Scientist: The target is HipA N-terminal subdomain 1 domain-containing protein from Fibrobacter: MNSHKIRSACVFYNNILAGYLLQNSRSYTFLYDSNYVVSQNPSIALDMPKKKRLFRSSYLFPYFQGLLPEGANKAFYCERLGIKRTDKFAMLLNLASHETIGAVTIRERSH

The starting nanobody, numbered sequentially, is: QVQLQESGGGLVQAGGSLRLSCAASGSTISGYYVGWYRQAPGKQRELVAVIAESLILYADSVKGRFTISRDNAKNTVYLQMDSLRPEDTAVYYCNAIDSTGSDAEYWGQGTQVTVSS

Predicted complex (target, then binder):
């Protein structure tokens, strides 16, 4: 029951590829793009400094979690979109994929 | 300290296949995130594939044609490249990131792949 689709998304800062957000059955990974690391663009989050290429967590990283709706808004969007309330990755993709949230946009990569 | 050595590059006709190897020395990379990147002339280096414990990521442009794999006994990661296209012409680099806490990152010197039309 712990198997889950491996899913990935591109994360952009002002339309510049910053990195990849990956989800497997047990964890999330954020991998900065190697070009982004050496660029003048800022880290996407204070707790995710870009000089470190790779971040892993059993929970969705706080920066991305902060982009998600909460409370009644969460229930509303999950019901409208047919998404489980526990599926934060799907929620992130559907709510953030075509909108600027601060300077960051998120687009689904191929399955 | 880890040292990465790529091999297996060369000239191949479109539609052909090549297998790249990334052999590591100095330390085991079995727990590392290991990836293949490529850089064509006049372009930025781009991700091709990454393999870790139970996670594999492919660039959209190579999905279905390339397969990344790992042989821990030989401390080596492979990139099997099938149905090659001229657009795959590039220098291919191996990259390894120690995901266990040191966050050390290593790059190989690269191997040239040239796909003729």
């Amino acid at each position: 029951m712990n198997s889950h689709k491996i899913r990935s998304a591109c994360v952009f800062y002002n339309n510049i590829l910053a990195g990849y957000l990956l989800q497997n059955s047990r964890s999330y990974t954020f991998l900065y793009d190697s070009n982004y690391v050496v660029s003048q663009n800022p880290s996407i989050a204070l707790d995710m400094p870009k000089k470190k290429r790779l971040f892993r967590s059993s929970y969705l990283f706080p920066y991305f979690q902060g982009l998600l709706p909460e409370g009644a808004n969460k229930a509303f969007y999950c019901e409208r979109l047919g998404i489980k309330r526990t599926d934060k990755f799907a929620m992130l993709l559907n709510l953030a994929s075509h909108e600027t949230i601060g300077a960051v946009t998120i687009r689904e990569r191929s399955h | 300290q880890v040292q990465l050595q790529e091999s297996g590059g060369g000239l191949v006709q479109a539609g052909g296949s090549l297998r790249l190897s990334c052999a590591a020395s100095g330390s085991t990379i079995s727990g590392y995130y290991v990836g293949w990147y490529r850089q064509a002339p006049g372009k930025q280096r781009e991700l091709v594939a990454v393999i870790a414990e139970s996670l594999i990521l492919y660039a959209d442009s190579v999905k279905g044609r390339f397969t990344i794999s790992r042989d821990n006994a030989k401390n080596t990661v492979y990139l099997q490249m099938d149905s090659l296209r001229p657009e795959d012409t590039a220098v291919y680099y191996c990259n390894a990131i120690d995901s266990t806490g040191s966050d050390a990152e290593y790059w190989g010197q690269g191997t040239q792949v040239t796909v003729s039309s």

Colleague: Every structure here, and every gain, loss or tie, is a computational estimate rather than a measurement.

Scientist: The first trial is I97D, in the binder's CDR3, where isoleucine rests against target R53 and L54. Is the variant predicted to bind more weakly than the starting design, or more strongly?

Colleague: Far more weakly, by prediction, with no reliable bound arrangement. Despite the nearby arginine, this spot seems to need nonpolar contact, and burying a carboxylate is costly.

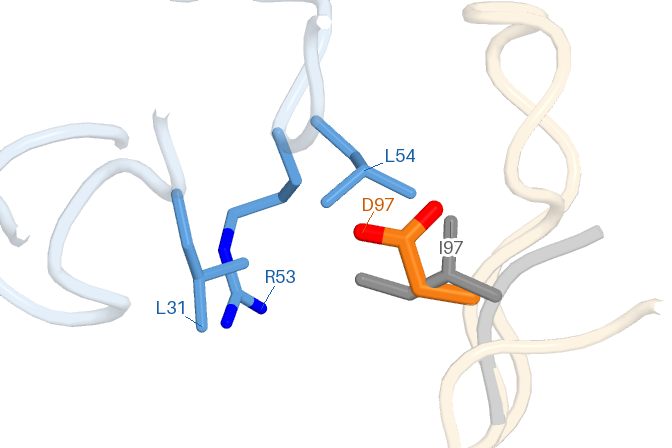
I97D overlaid on the earlier pose beside target L31, R53 and L54, with the old side chain gray, the new orange and target residues blue. Each close-up shows one of several predicted models, with close polar atoms joined by dashes; the text counts only contacts that most of the models share.

Scientist: Binder D103, also in CDR3, touches target K52 and forms a salt bridge with it. Is predicted binding tighter or looser after D103N?

Colleague: Tighter, by prediction, so this becomes the running best. Asparagine still touches K52 and hydrogen-bonds to the target's L54 backbone, while binder D60 loses a hydrogen bond to target S110. A neutral side chain may be cheaper to bury here.

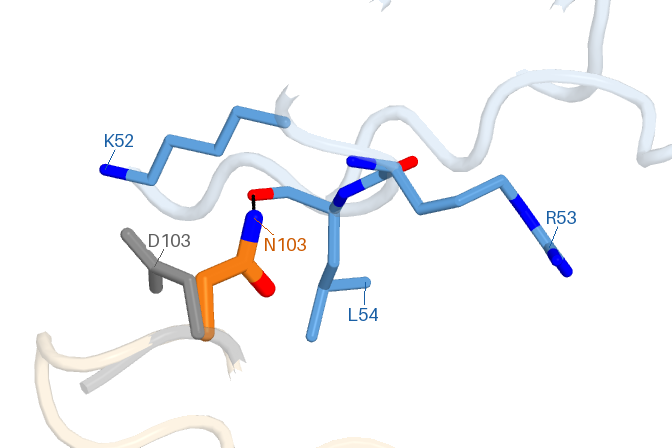
D103N with target K52, R53 and L54.

Scientist: In CDR1, binder Y33 hydrogen-bonds to target T29 and lies against T29, L54 and R56. Tell me what Y33L does to the computed affinity.

Colleague: It lowers the predicted affinity. Leucine reaches only L54, although binder N103 gains a hydrogen bond to the target's K52 backbone. Tyrosine's broad ring and hydroxyl probably both help.

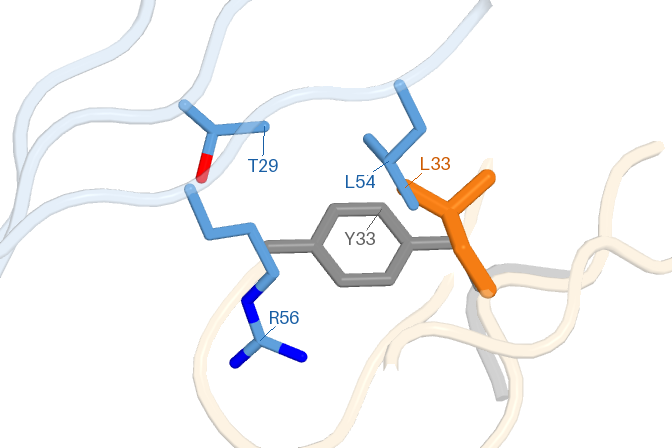
Y33L with target T29, L54 and R56.

Scientist: Binder S99, in CDR3, hydrogen-bonds to target R56. Might S99A be expected to bind more poorly?

Colleague: No; predicted binding is similar, and serine stays. Alanine sits against R56 and hydrogen-bonds to it through its own backbone, so the hydroxyl looks dispensable.

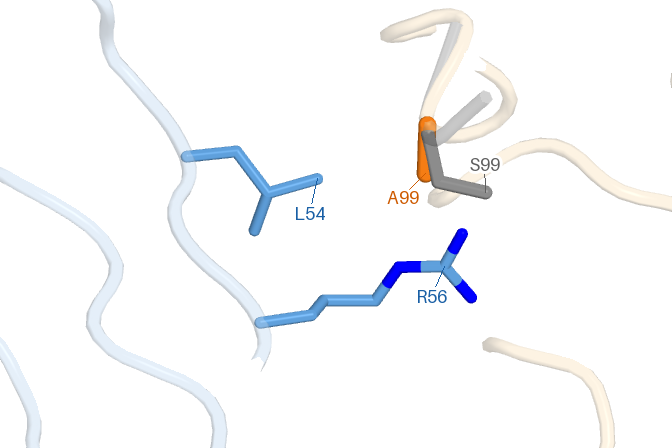
S99A with target L54 and R56.

Scientist: Now I97W with N103Q. The isoleucine contacts target R53 and L54; the asparagine contacts target K52 and the L54 backbone. Would predicted binding be weaker than for the running best, or stronger?

Colleague: Much weaker, as modelled; no credible complex emerges. Tryptophan may be too bulky, or glutamine too long, but the pair can't be separated.

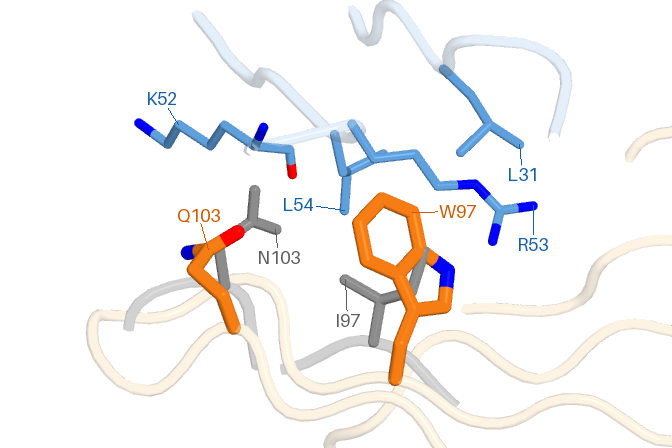
I97W and N103Q with target L31, K52, R53 and L54.

Scientist: Binder E105, in CDR3, lies along target R53 and makes a salt bridge to it. Is modelled binding tighter or looser after E105I?

Colleague: Far looser in the prediction, without a dependable docking position. Isoleucine can't balance the arginine's charge, which suggests this salt bridge matters much more than the one to target K52.

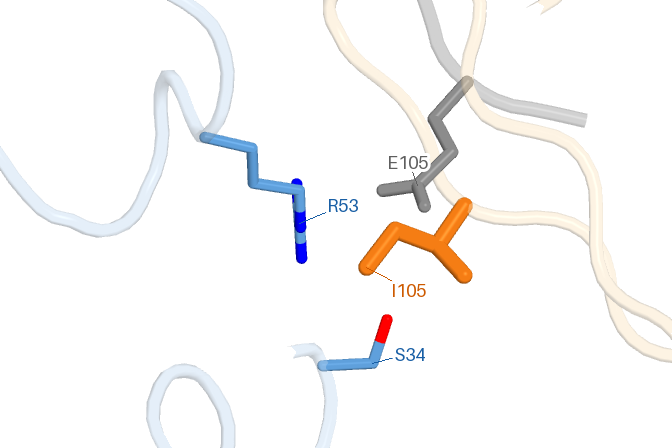
E105I with target S34 and R53.

Scientist: In CDR2, binder V50 grazes target L31, and binder I56 grazes target I6. What do V50I and I56L together do to predicted affinity?

Colleague: They leave the computed affinity about unchanged, and neither is kept. Both contacts stay marginal, and binder L57 loses contact with target Y20. These conservative substitutions probably sit too far out to add much.

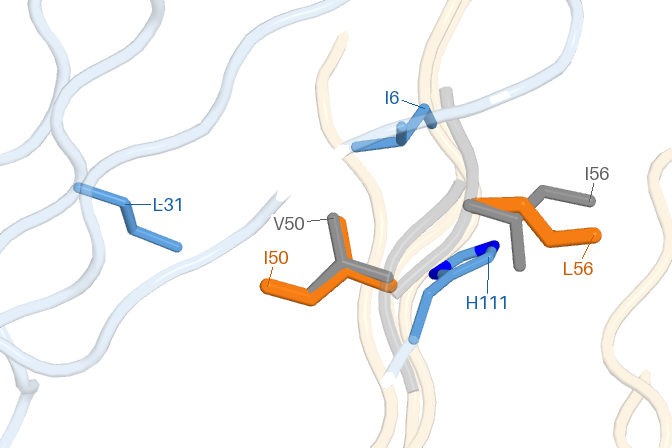
I56L and V50I with target I6, L31 and H111.

Scientist: Next come I97P, at the contact with target R53 and L54, and N103D, at the contact with target K52 and the L54 backbone. Is poorer binding expected?

Colleague: Yes, far poorer binding is expected, with no convincing complex. This is just the starting design plus I97P, which implicates proline. It may distort the start of CDR3 as well as removing isoleucine's packing.

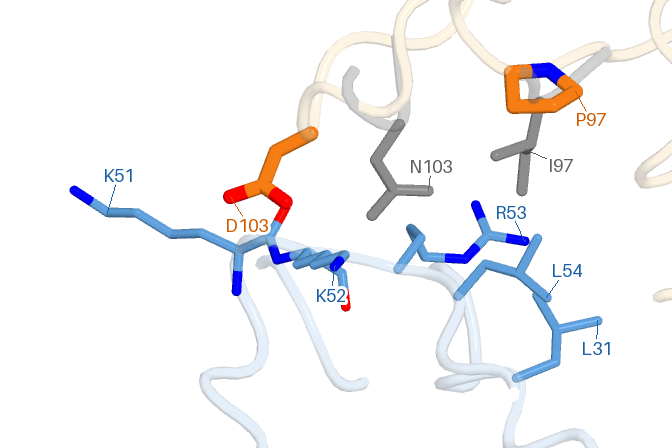
N103D and I97P overlaid on the earlier pose beside target L31, K51, K52, R53 and L54.

Scientist: In CDR2, binder S54 hydrogen-bonds to target N24, and binder Y58 makes a backbone hydrogen bond to target R109. Would S54G with Y58V make predicted binding weaker or stronger?

Colleague: Stronger, as computed, and both join the running best. Valine keeps the backbone bond, glycine only brushes target I6 and N24, and binder L55 loses contact with I6. Those contacts don't explain the gain. Glycine might ease the loop's turn, but neither substitution is tested alone.

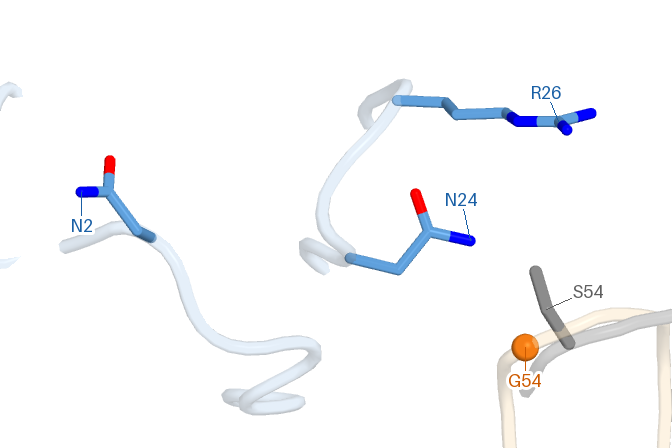
S54G with target N2, N24 and R26.

Scientist: Binder L55, in CDR2, rests on target L22, and I97 on target R53 and L54. Is computed binding tighter or looser after L55P with I97K?

Colleague: Much looser, by prediction, with no trustworthy placement. Lysine would bring positive charge beside an arginine, and proline could bend CDR2. Either might be enough.

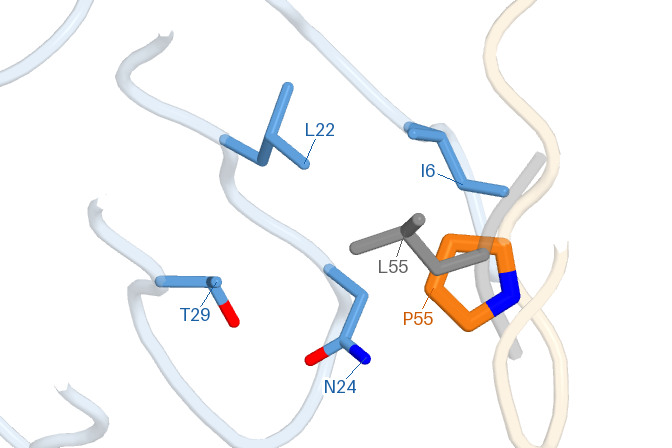
L55P overlaid on the earlier pose beside target I6, L22, N24 and T29.

Scientist: Binder V58 bonds through its backbone to target R109, and I97 still meets target R53 and L54. Tell me what V58Y with I97P does to the modelled affinity.

Colleague: It sharply lowers the predicted affinity, and the binding position is again unresolved. Earlier designs dock with Y58, so proline is the likelier cause.

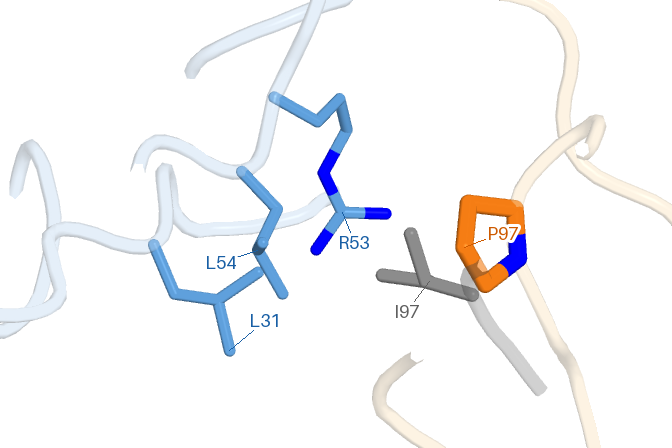
I97P with target L31, R53 and L54.

Scientist: In CDR2, binder E53 just reaches target N24, while binder L57 lies against target Y20, L22 and R109. Might E53D with L57F be expected to bind more poorly?

Colleague: No; it is predicted to bind better, and it becomes the running best. Aspartate forms a salt bridge with target R26, and phenylalanine covers target S8, Y20 and L22. Binder D60 gains a hydrogen bond to the target's S110 backbone, while its salt bridge and V58's backbone bond to target R109 disappear. The new charge pair, the broader ring or both could be responsible.

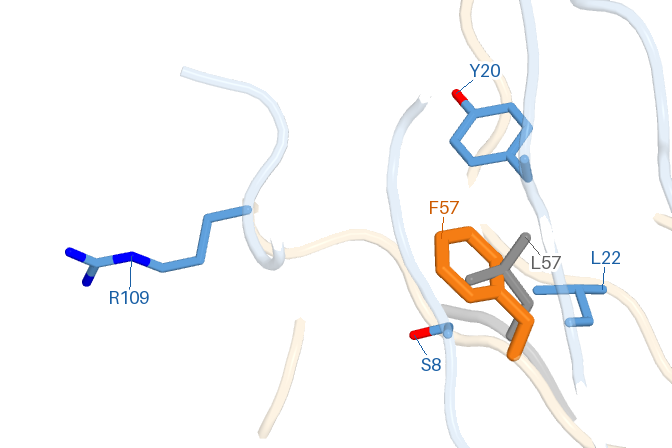
L57F with target S8, Y20, L22 and R109.

Scientist: Take L55F with F57I. The leucine contacts target L22, and the phenylalanine target S8, Y20 and L22. Is predicted binding weaker than for the running best, or stronger?

Colleague: Weaker, by prediction. F55 adds target I6, but I57 retains only L22. Binder G54 and D60 lose hydrogen bonds to target N24 and S110, while binder V58 and K63 gain them to R109 and S110. Moving the ring seems a poor trade, though either substitution could contribute.

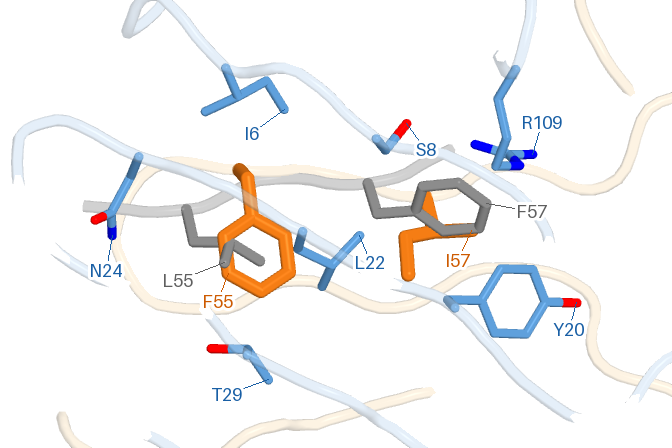
L55F and F57I with target I6, S8, Y20, L22, N24, T29 and R109.

Scientist: Binder N103 now touches target K52 and hydrogen-bonds to the target's backbone at R53 and L54. Is tighter or looser binding expected after N103Y?

Colleague: Neither, really, in the prediction, so asparagine stays. Tyrosine keeps the K52 contact without those hydrogen bonds. Perhaps the ring compensates, or shedding aspartate's charge matters more than the bonds do.

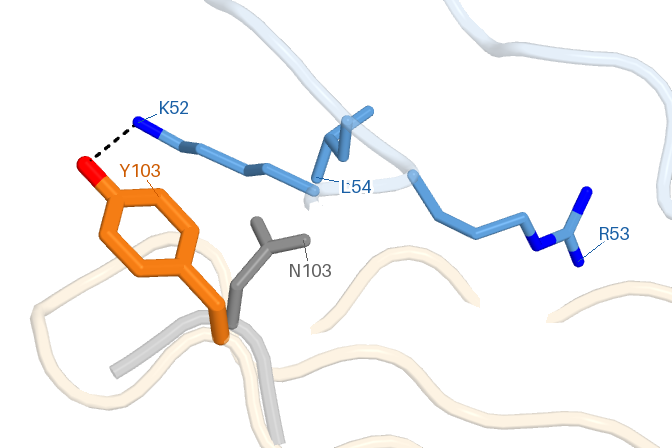
N103Y with target K52, R53 and L54.

Scientist: Binder Y33 bonds to target T29 and spans T29, L54 and R56; binder I56 skims target I6. What does Y33T with I56V do to predicted affinity?

Colleague: It lowers the modelled affinity. Threonine touches only target L54, and valine stays marginal. Binder D53 gains a backbone bond to target R56, and binder F57 and D60 engage target R109. But F57 leaves target Y20, and binder S99 and N103 lose hydrogen bonds to target R56 and L54. The resemblance to Y33L points toward the missing tyrosine, without proving it.

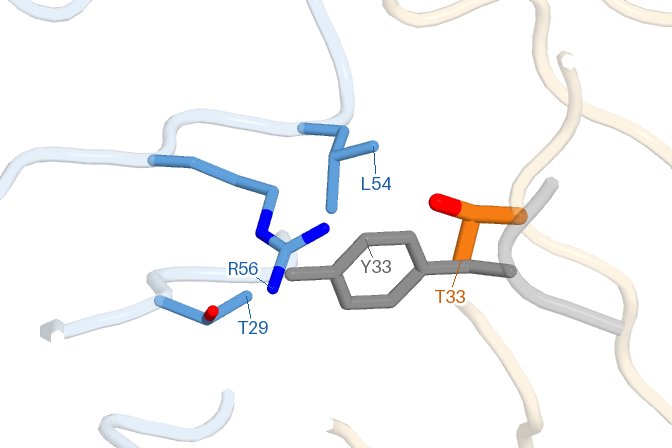
Y33T with target T29, L54 and R56.

Scientist: Binder G54 makes a backbone hydrogen bond to target N24, and F57 covers target S8, Y20 and L22. Might G54V with F57V be expected to bind more poorly?

Colleague: Yes, much poorer binding is expected. V54 merely brushes target I6 and N24, and V57 holds only L22. Binder D60 gains contact with target S110, but N103 loses its bond to the target's L54 backbone. A stiffer turn and a less covered hydrophobic patch may both contribute.

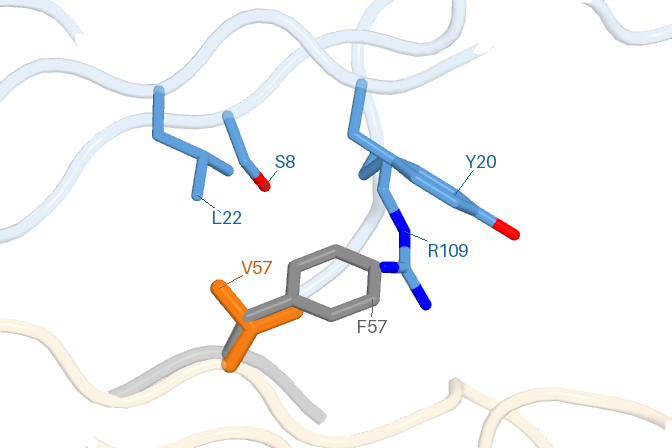
F57V with target S8, Y20, L22 and R109.

Scientist: Which design is best overall?

Colleague: The one carrying E53D, S54G, L57F, Y58V and D103N. Its predicted binding is far better than the start's, with moderate confidence in the interface: QVQLQESGGGLVQAGGSLRLSCAASGSTISGYYVGWYRQAPGKQRELVAVIADGLIFVADSVKGRFTISRDNAKNTVYLQMDSLRPEDTAVYYCNAIDSTGSNAEYWGQGTQVTVSS

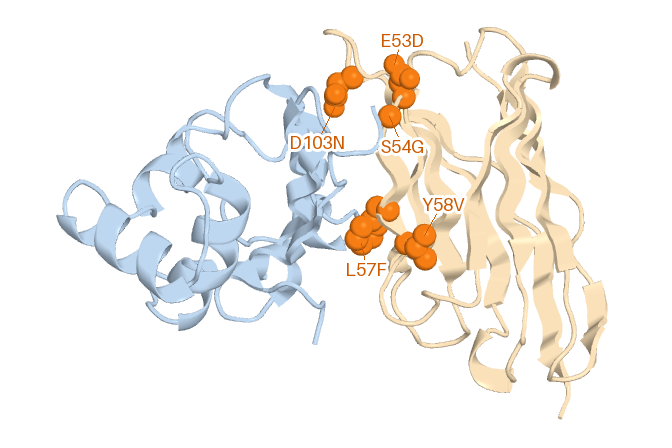
The whole final complex, with the target pale blue, the binder pale orange and side chains that differ from the start as orange spheres.

Scientist: So what does this target want from a binder?

Colleague: The predictions favor isoleucine at binder 97 against target R53 and L54, glutamate at binder 105 pairing with R53, and tyrosine at binder 33 across target T29, L54 and R56. Binder 103 does well with neutral asparagine or tyrosine, and 99 accepts serine or alanine.

In CDR2, they favor aspartate at 53 facing target R26, glycine at 54 by target N24, and leucine at 55 with phenylalanine at 57 over the patch around target L22. That evidence comes from paired substitutions, as does the support for valine at 58. The binder's framework adds untested contacts, including Y37 with target R53 and L47 with target Y20.

They argue against charge or proline at binder 97, losing the acid at 105, and shrinking the aromatic side chain at 33 or, less certainly, at 57.